Reading mutations in a nanobody against a bacterial anti-sigma factor antagonist

Target, the anti-sigma factor antagonist: MQASILNEAGKAVIKLVGRFDFNTHREFRGSYEPLVSDTSVRSVVVDFSGVDYLDSSALGMLLMLRDKLGGANKEVALTGVRGNVKQVLDIANFGKLFQIS

Starting nanobody: EVQLVESGGRLVRTGGSLRLSCAASGFTFSRSFRGWFRQAPGKEREVVAAIDGILGLTWHADFVKGRFTISRDNAKNTVYLQMNSLKPEDTAVYYCAAVDWGPLGYDSVLRYWGQGTQVTVSS

The predicted pose of the binder on its target:
Amino acid sequence: MQASILNEAGKAVIKLVGRFDFNTHREFRGSYEPLVSDTSVRSVVVDFSGVDYLDSSALGMLLMLRDKLGGANKEVALTGVRGNVKQVLDIANFGKLFQIS
Amino acid sequence: EVQLVESGGRLVRTGGSLRLSCAASGFTFSRSFRGWFRQAPGKEREVVAAIDGILGLTWHADFVKGRFTISRDNAKNTVYLQMNSLKPEDTAVYYCAAVDWGPLGYDSVLRYWGQGTQVTVSS
Repeated sequence: MQASILNEAGKAVIKLVGRFDFNTHREFRGSYEPLVSDTSVRSVVVDFSGVDYLDSSALGMLLMLRDKLGGANKEVALTGVRGNVKQVLDIANFGKLFQIS
Repeated sequence: EVQLVESGGRLVRTGGSLRLSCAASGFTFSRSFRGWFRQAPGKEREVVAAIDGILGLTWHADFVKGRFTISRDNAKNTVYLQMNSLKPEDTAVYYCAAVDWGPLGYDSVLRYWGQGTQVTVSS
């Protein structure tokens, strides 16, 4: 998995490409952790448009991201959610925890 | 077939402690995403805590942070919820849930619920 960050006008977009699974823990954490303390960032969007698979650890990593950014009073949304990723997030009922599109 | 069995719910006094257990069969713990939910009378079911089966990352809702701890025992295929400093507001039916990727791993994802266990906290 590759993670890239684009920050414009207080909105940071983390674009994920590839498989979002247990092997990607360090890279995913490295992508959002600096944003927690970045006072110029008010909202974060995780873009799944390049992701075709996620495992149970990916769900855990998303919850950690939500907790960290929410604790810093930042909004979190998920975008580009389709196919198998949408199915997994729907089954896990993540729409109650995130704004998903 | 996946089955989840909760146990440990009972009546306790305010300030007390209780440990819930959720034993699972029919899937490998390391592949599943497990959680505890609760539902109080007249309220919607809400997530309390979650743990992933691969890395063991834990998450707890704000209303239980510092009081409740989710954990796992891979050898027993069991997930626990340790509940400390219990309050009357914690009175609810507690449900164990799992999201499992099935025998094929990546194409079949299902959610399972236990039957629930009643926790009652008296003042």

The site on the target is mostly helical. It offers nonpolar side chains, including L59, M61, L63, M64, V88, I91 and F94, along with the polar S56 and S57 and the loop residues F22, Y53, L54 and D55. Numbering runs sequentially along each chain and follows no antibody scheme.

Every structure and binding outcome here is a computational prediction, not a measurement. Each variant is made from and compared with the reference, the best design so far, which is initially the starting nanobody. All mutations are in the binder, whose three binding loops are called CDR1, CDR2 and CDR3.

Does L55Q, in CDR2, favour or disfavour binding to the target?

Result: It strongly disfavours predicted binding. Binder L55 rests against target F22, H25 and S57, whereas the glutamine variant has no reliable bound pose. A polar amide is probably a poor substitute for leucine beside those aromatic rings.

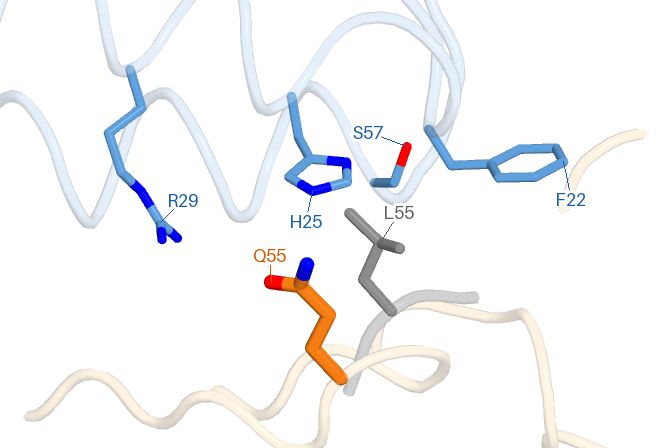
L55Q near target F22, H25, R29 and S57, with the old side chain gray, the new one orange and target residues blue. Dashes in these pictures mark polar contacts in a single prediction; the description keeps to bonds found in a majority of the models.

Could F33L in CDR1, together with I54E in CDR2, strengthen binding?

Result: No, the pair is predicted to reduce binding. Binder F33 meets target L59, L63 and F94, and binder I54 lies against target F22 and D55. The variant cannot be placed with confidence. Leucine may fill the nonpolar patch less fully, and glutamate may be repelled by target D55, but the effects cannot be separated.

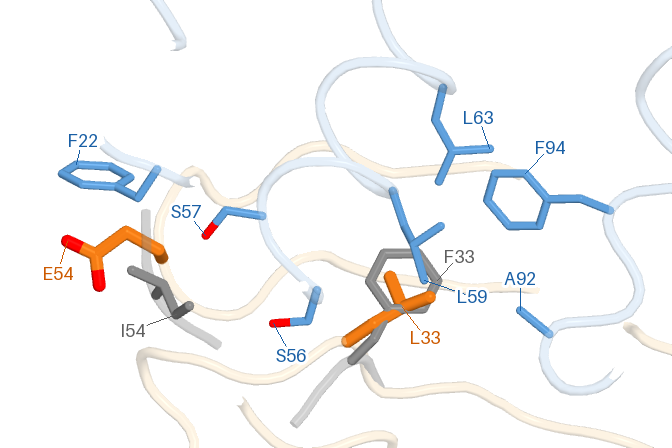
F33L and I54E among target F22, L59, L63 and F94.

Is the variant with I54L in CDR2 and W101D in CDR3 worse at binding than the reference?

Result: Yes, it is predicted to be worse. Binder W101 hydrogen-bonds to the backbone of target L54 and touches target D55, S56 and V88. No dependable pose emerges for the variant. Aspartate removes the large ring and brings a like charge near target D55, a plausible cause, though reshaping binder position 54 may contribute.

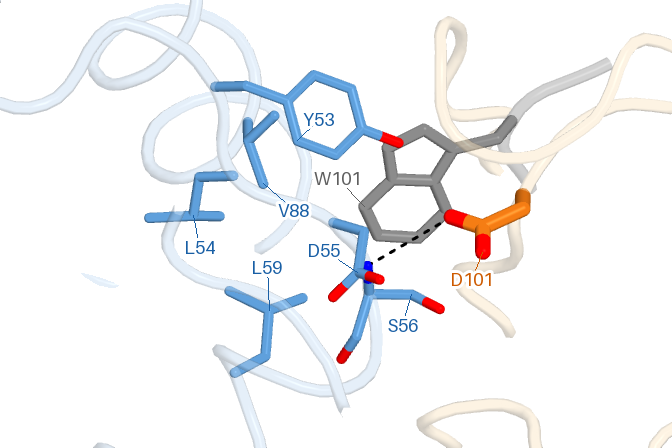
W101D beside target L54, D55, S56 and V88.

Do D52L in CDR2 and W101V in CDR3 favour or disfavour binding?

Result: They disfavour modelled binding. Binder D52 sits against target S56 and S57, polar neighbours that may suit leucine poorly. Valine has neither the reach of tryptophan nor its hydrogen-bonding ring nitrogen. Either change could explain why the variant's placement is uncertain.

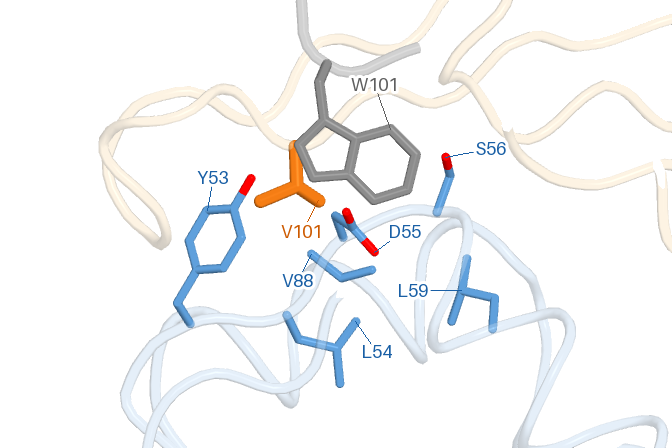
W101V with target Y53, L54, D55, S56, L59 and V88.

Could L57Y, in CDR2, boost the binder's affinity?

Result: No, it is expected to reduce binding. Binder L57 nestles against target M61 and M64, and with tyrosine the model settles on no clear pose. The rigid, hydroxyl-tipped ring may fit these methionines less well than a compact aliphatic side chain.

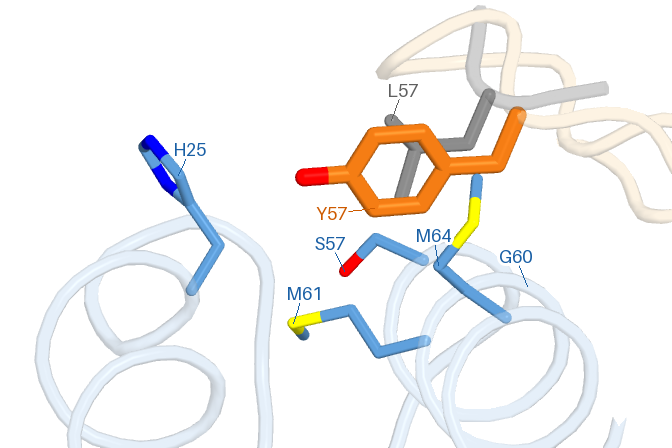
L57Y near target G60, M61 and M64.

Is the CDR2 variant T58A worse at binding than the reference?

Result: No, it is predicted to be better, and T58A joins the reference. Threonine and alanine both only graze target M64, so the contacts at this position do not explain the gain.

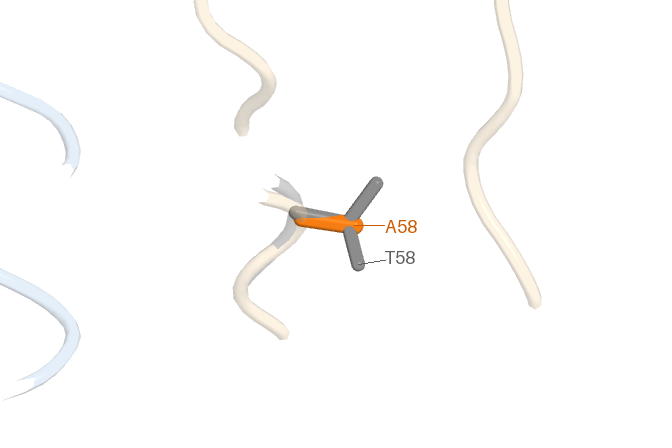
T58A, with no target residue close enough to be drawn.

Do the CDR3 mutations V109A and R111Y favour or disfavour binding?

Result: They strongly disfavour computed binding. Binder V109 covers target V88 and I91, while binder R111 leans on target I91 and hydrogen-bonds to its backbone. The variant lacks a trustworthy pose. Alanine may leave nonpolar surface uncovered, or tyrosine may be awkward to accommodate.

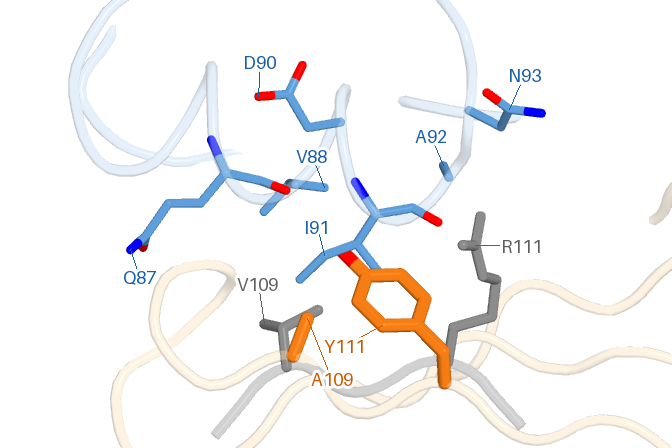
V109A and R111Y laid onto the earlier design's pose, near target V88, D90 and I91.

Could L57E in CDR2 and R111I in CDR3 tighten binding?

Result: No, predicted binding falls sharply. Binder L57 contacts target G60, M61 and M64 in the reference, and binder R111 contacts target I91, but the variant's contacts cannot be assigned reliably. Burying a charge among methionines is probably costly, although the isoleucine may also be responsible.

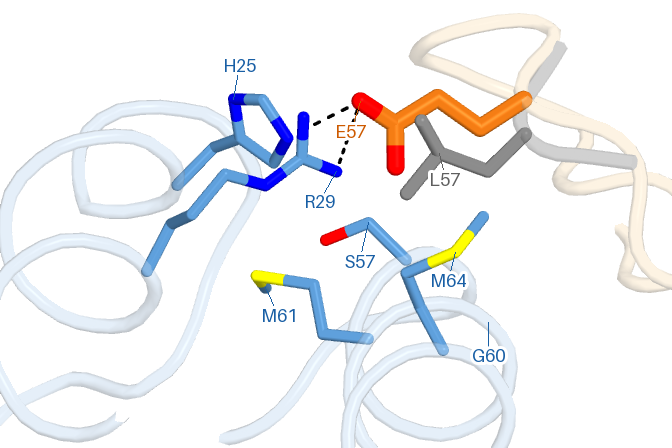
L57E near target H25, G60, M61 and M64.

Is the variant with I54L and W101F worse at binding than the reference?

Result: Yes, it is predicted to be far worse. Binder I54 touches target F22, D55 and S56, and binder W101 spans target L54, D55, S56, L59 and V88. Phenylalanine is smaller than tryptophan and cannot donate the hydrogen bond to the backbone of target L54. Both swaps look conservative, yet no convincing pose remains, suggesting that at least one position needs a precise fit.

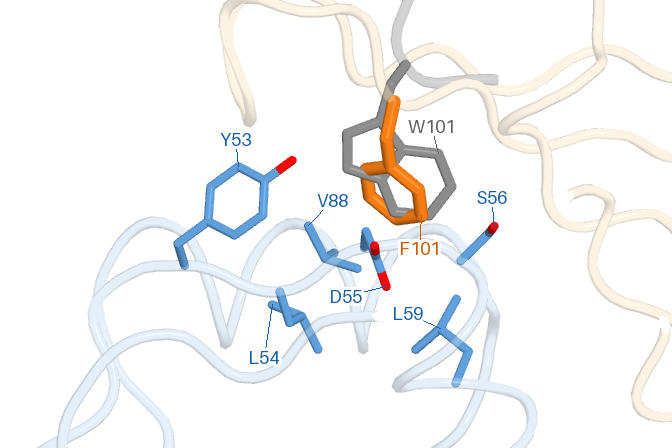
W101F beside target L54, D55, S56, L59 and V88.

Do F33L in CDR1 and Y106V in CDR3 favour or disfavour binding?

Result: They heavily disfavour predicted binding. Binder F33 lies against target S56, L59, L63 and F94, while binder Y106 meets target Y53 and hydrogen-bonds to target R19. The variant's position on the target is unresolved. Losing two aromatic rings and a hydroxyl probably removes too much contact, with each mutation's share unknown.

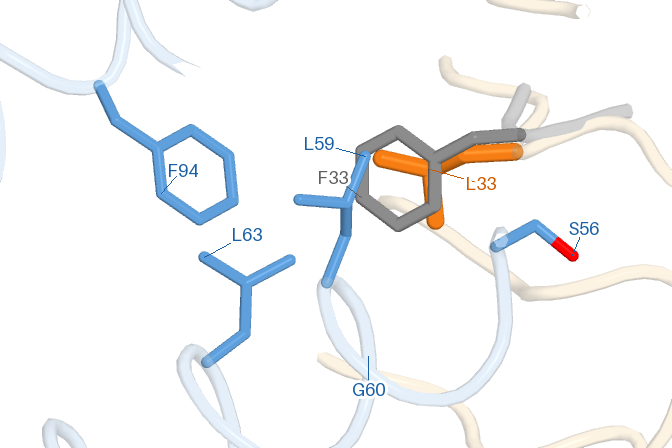
F33L facing target S56, L59, L63 and F94.

Could R31N in CDR1 and D107P in CDR3 boost affinity?

Result: Yes, they are predicted to boost binding, and both enter the reference. Binder R31 only brushes target S56, whereas N31 hydrogen-bonds to its side chain and backbone. Binder D107 has no steady partner, whereas P107 rests on target N84 and may also stiffen the loop. Either mutation or both could supply the gain.

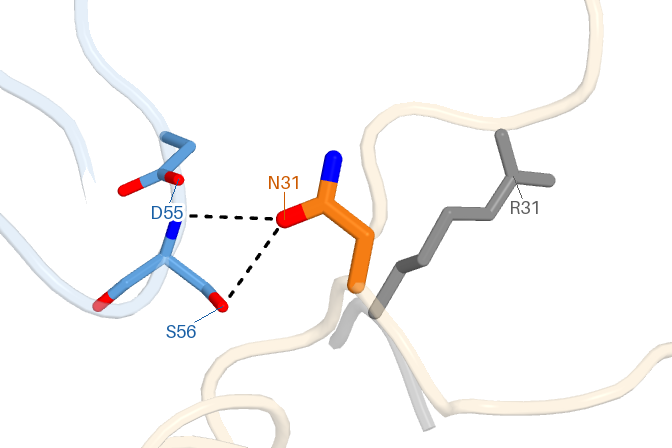
R31N beside target D55 and S56.

Is the variant with R111I alone worse at binding than the reference?

Result: Yes, it is far worse in the prediction. Isoleucine still touches target I91 but lacks arginine's hydrogen bond to that backbone, and binder W59 loses contact with target M64. The lost bond need not be the cause, since the branched side chain may alter how the binder sits.

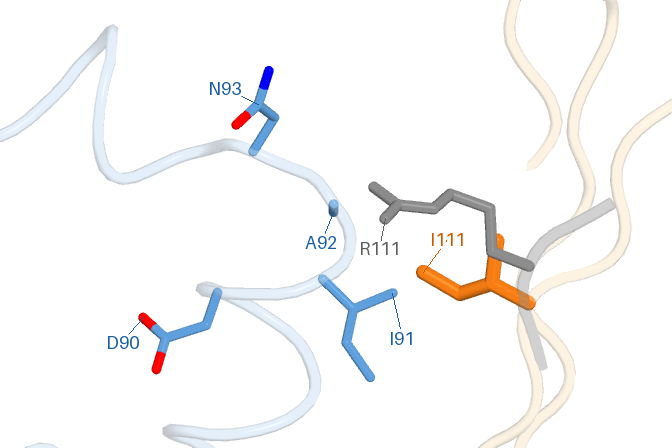
R111I near target D90, I91, A92 and N93.

Does R111G favour or disfavour binding?

Result: It does neither, with predicted binding about level, so the reference keeps R111. Glycine gives up the hydrogen bond and nearly all contact with target I91. Elsewhere, binder I54 gains contact with target S57, and binder Y106 moves a hydrogen bond from the backbone of target V85 to that of target L54. Arginine thus appears dispensable, which suggests that isoleucine's penalty comes from its own shape.

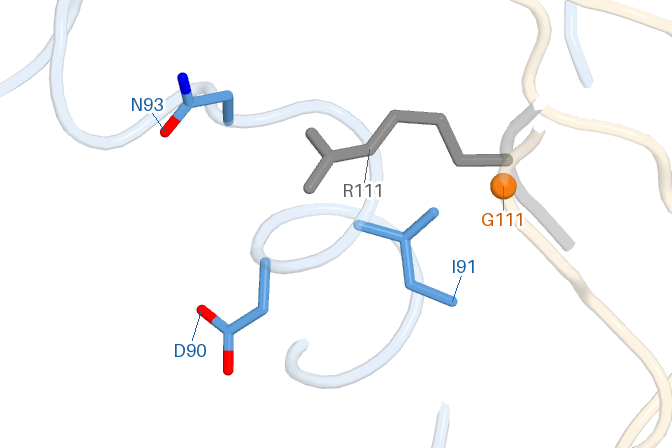
R111G near target D90, I91 and N93.

Could the CDR1 mutations S30F and S32R strengthen binding?

Result: No, they are expected to weaken it greatly. Binder S30 skims target S56, and the backbone of binder S32 hydrogen-bonds to that same residue. The variant yields no credible pose. Bulk at one or both positions may distort the loop that presents this backbone.

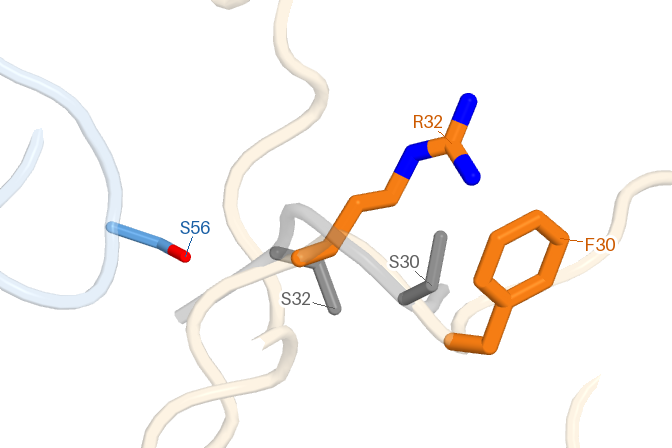
S30F and S32R around target S56.

Is the variant with N31R and R111G worse at binding than the reference?

Result: No, the two are comparable in predicted binding, and the reference stays. Binder position 31 loses its hydrogen bonds to target S56, and position 111 scarcely reaches target I91. Binder W101 also loses target L59, and binder Y106 its bond to target V85. In possible compensation, binder V47 meets target L97, while binder I54 and the backbone of binder G53 engage target S56. The asparagine's bonds therefore seem replaceable.

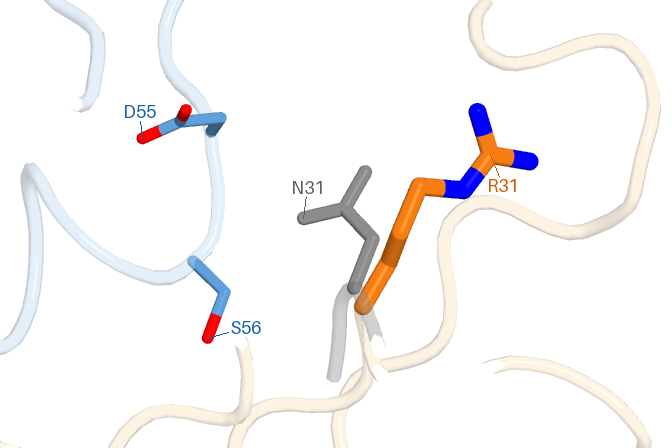
N31R beside target D55 and S56.

Does R34M in CDR1, combined with R111G, favour or disfavour binding?

Result: The pair favours predicted binding, and both mutations are carried forward. Neither arginine nor methionine at binder position 34 makes steady target contact, and binder G111 again hardly meets target I91. Binder N31 trades its earlier bonds to target S56 for one from its own backbone, binder G53 adds another backbone bond there, and binder I54 gains contact with the same serine. Binder Y106 loses its bond to target V85. Because R111G alone is neutral, R34M appears to make the difference in this pairing, perhaps by adjusting the loops from within.

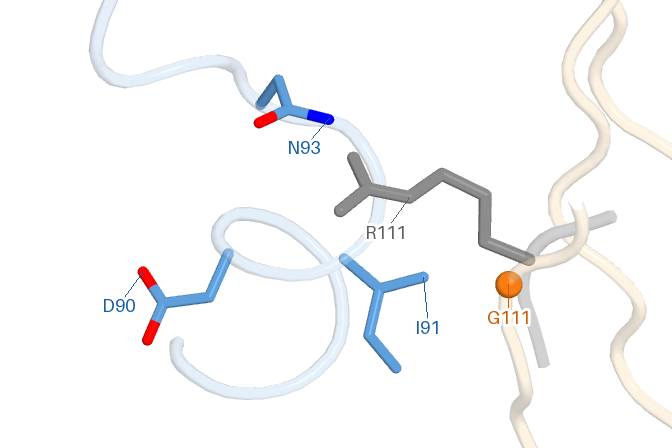
R111G with target D90, I91 and N93.

Could F33M in CDR1 and G111I in CDR3 boost affinity?

Result: No, computed binding drops steeply. In the reference, binder F33 sits on target L59, L63 and F94, and binder G111 only grazes target I91. The variant has no well-defined pose. Flexible methionine may replace the flat ring poorly, but isoleucine at 111 is already unfavourable alone and could account for the loss.

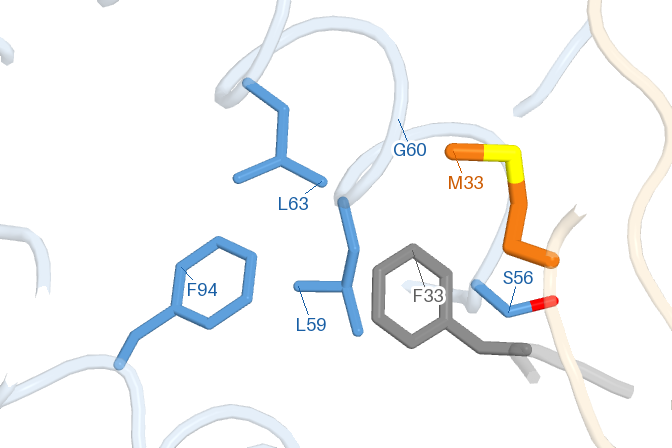
F33M facing target L59, L63 and F94.

Is the variant with D52T in CDR2 and Y106D in CDR3 worse at binding than the reference?

Result: Yes, it is predicted to be much worse. Binder D52 adjoins target S56 and S57, while binder Y106 contacts target Y53, N84 and V88 and hydrogen-bonds to the backbone of target L54. The variant cannot be positioned reliably. A short, charged aspartate probably cannot do the tyrosine's work, and threonine may also disturb the fit against the serines.

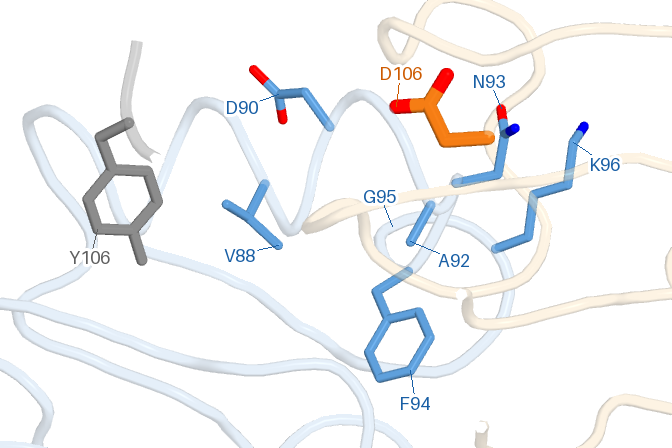
Y106D laid onto the earlier design's pose, with target V88, D90, A92, N93, F94 and K96.

The best design overall carries R31N, R34M, T58A, D107P and R111G. It is predicted to bind far better than the starting nanobody, and its interface is modelled with confidence.

Final nanobody: EVQLVESGGRLVRTGGSLRLSCAASGFTFSNSFMGWFRQAPGKEREVVAAIDGILGLAWHADFVKGRFTISRDNAKNTVYLQMNSLKPEDTAVYYCAAVDWGPLGYPSVLGYWGQGTQVTVSS

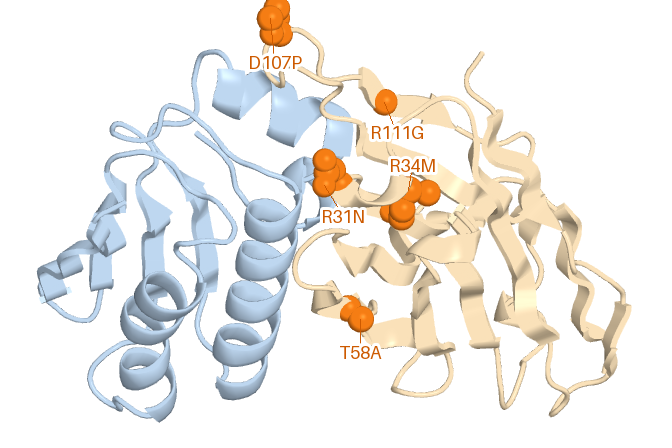
The whole final complex, with the target pale blue, the binder pale orange and the side chains that differ from the start as orange spheres.

Against this target, the predictions favour a broad hydrophobic face with a few well-placed hydrogen bonds. Aromatic residues supply much of it: binder F33 on target L59, L63 and F94, and binder W101 and Y106 around target Y53 and V88, each bonded to the backbone of target L54. Aliphatic residues complete it: binder I54 and L55 at target F22, binder L57 at target M61 and M64, and binder V109 at target V88 and I91. The two leucines are supported by single mutations, the others only by pairs. Binder W59 and V99 also lie in the interface but are untested.

Around target S56, the predictions favour keeping binder S30, S32 and D52, with the backbone at binder positions 31, 32 and 53 close enough to hydrogen-bond. At the margins, they favour alanine at binder position 58, the N31 and P107 pair, and methionine at 34 alongside glycine at 111. They disfavour polar or charged replacements in the hydrophobic face, shrinking its aromatic side chains, tyrosine at binder position 57, added bulk at 30 and 32 together, and isoleucine at 111.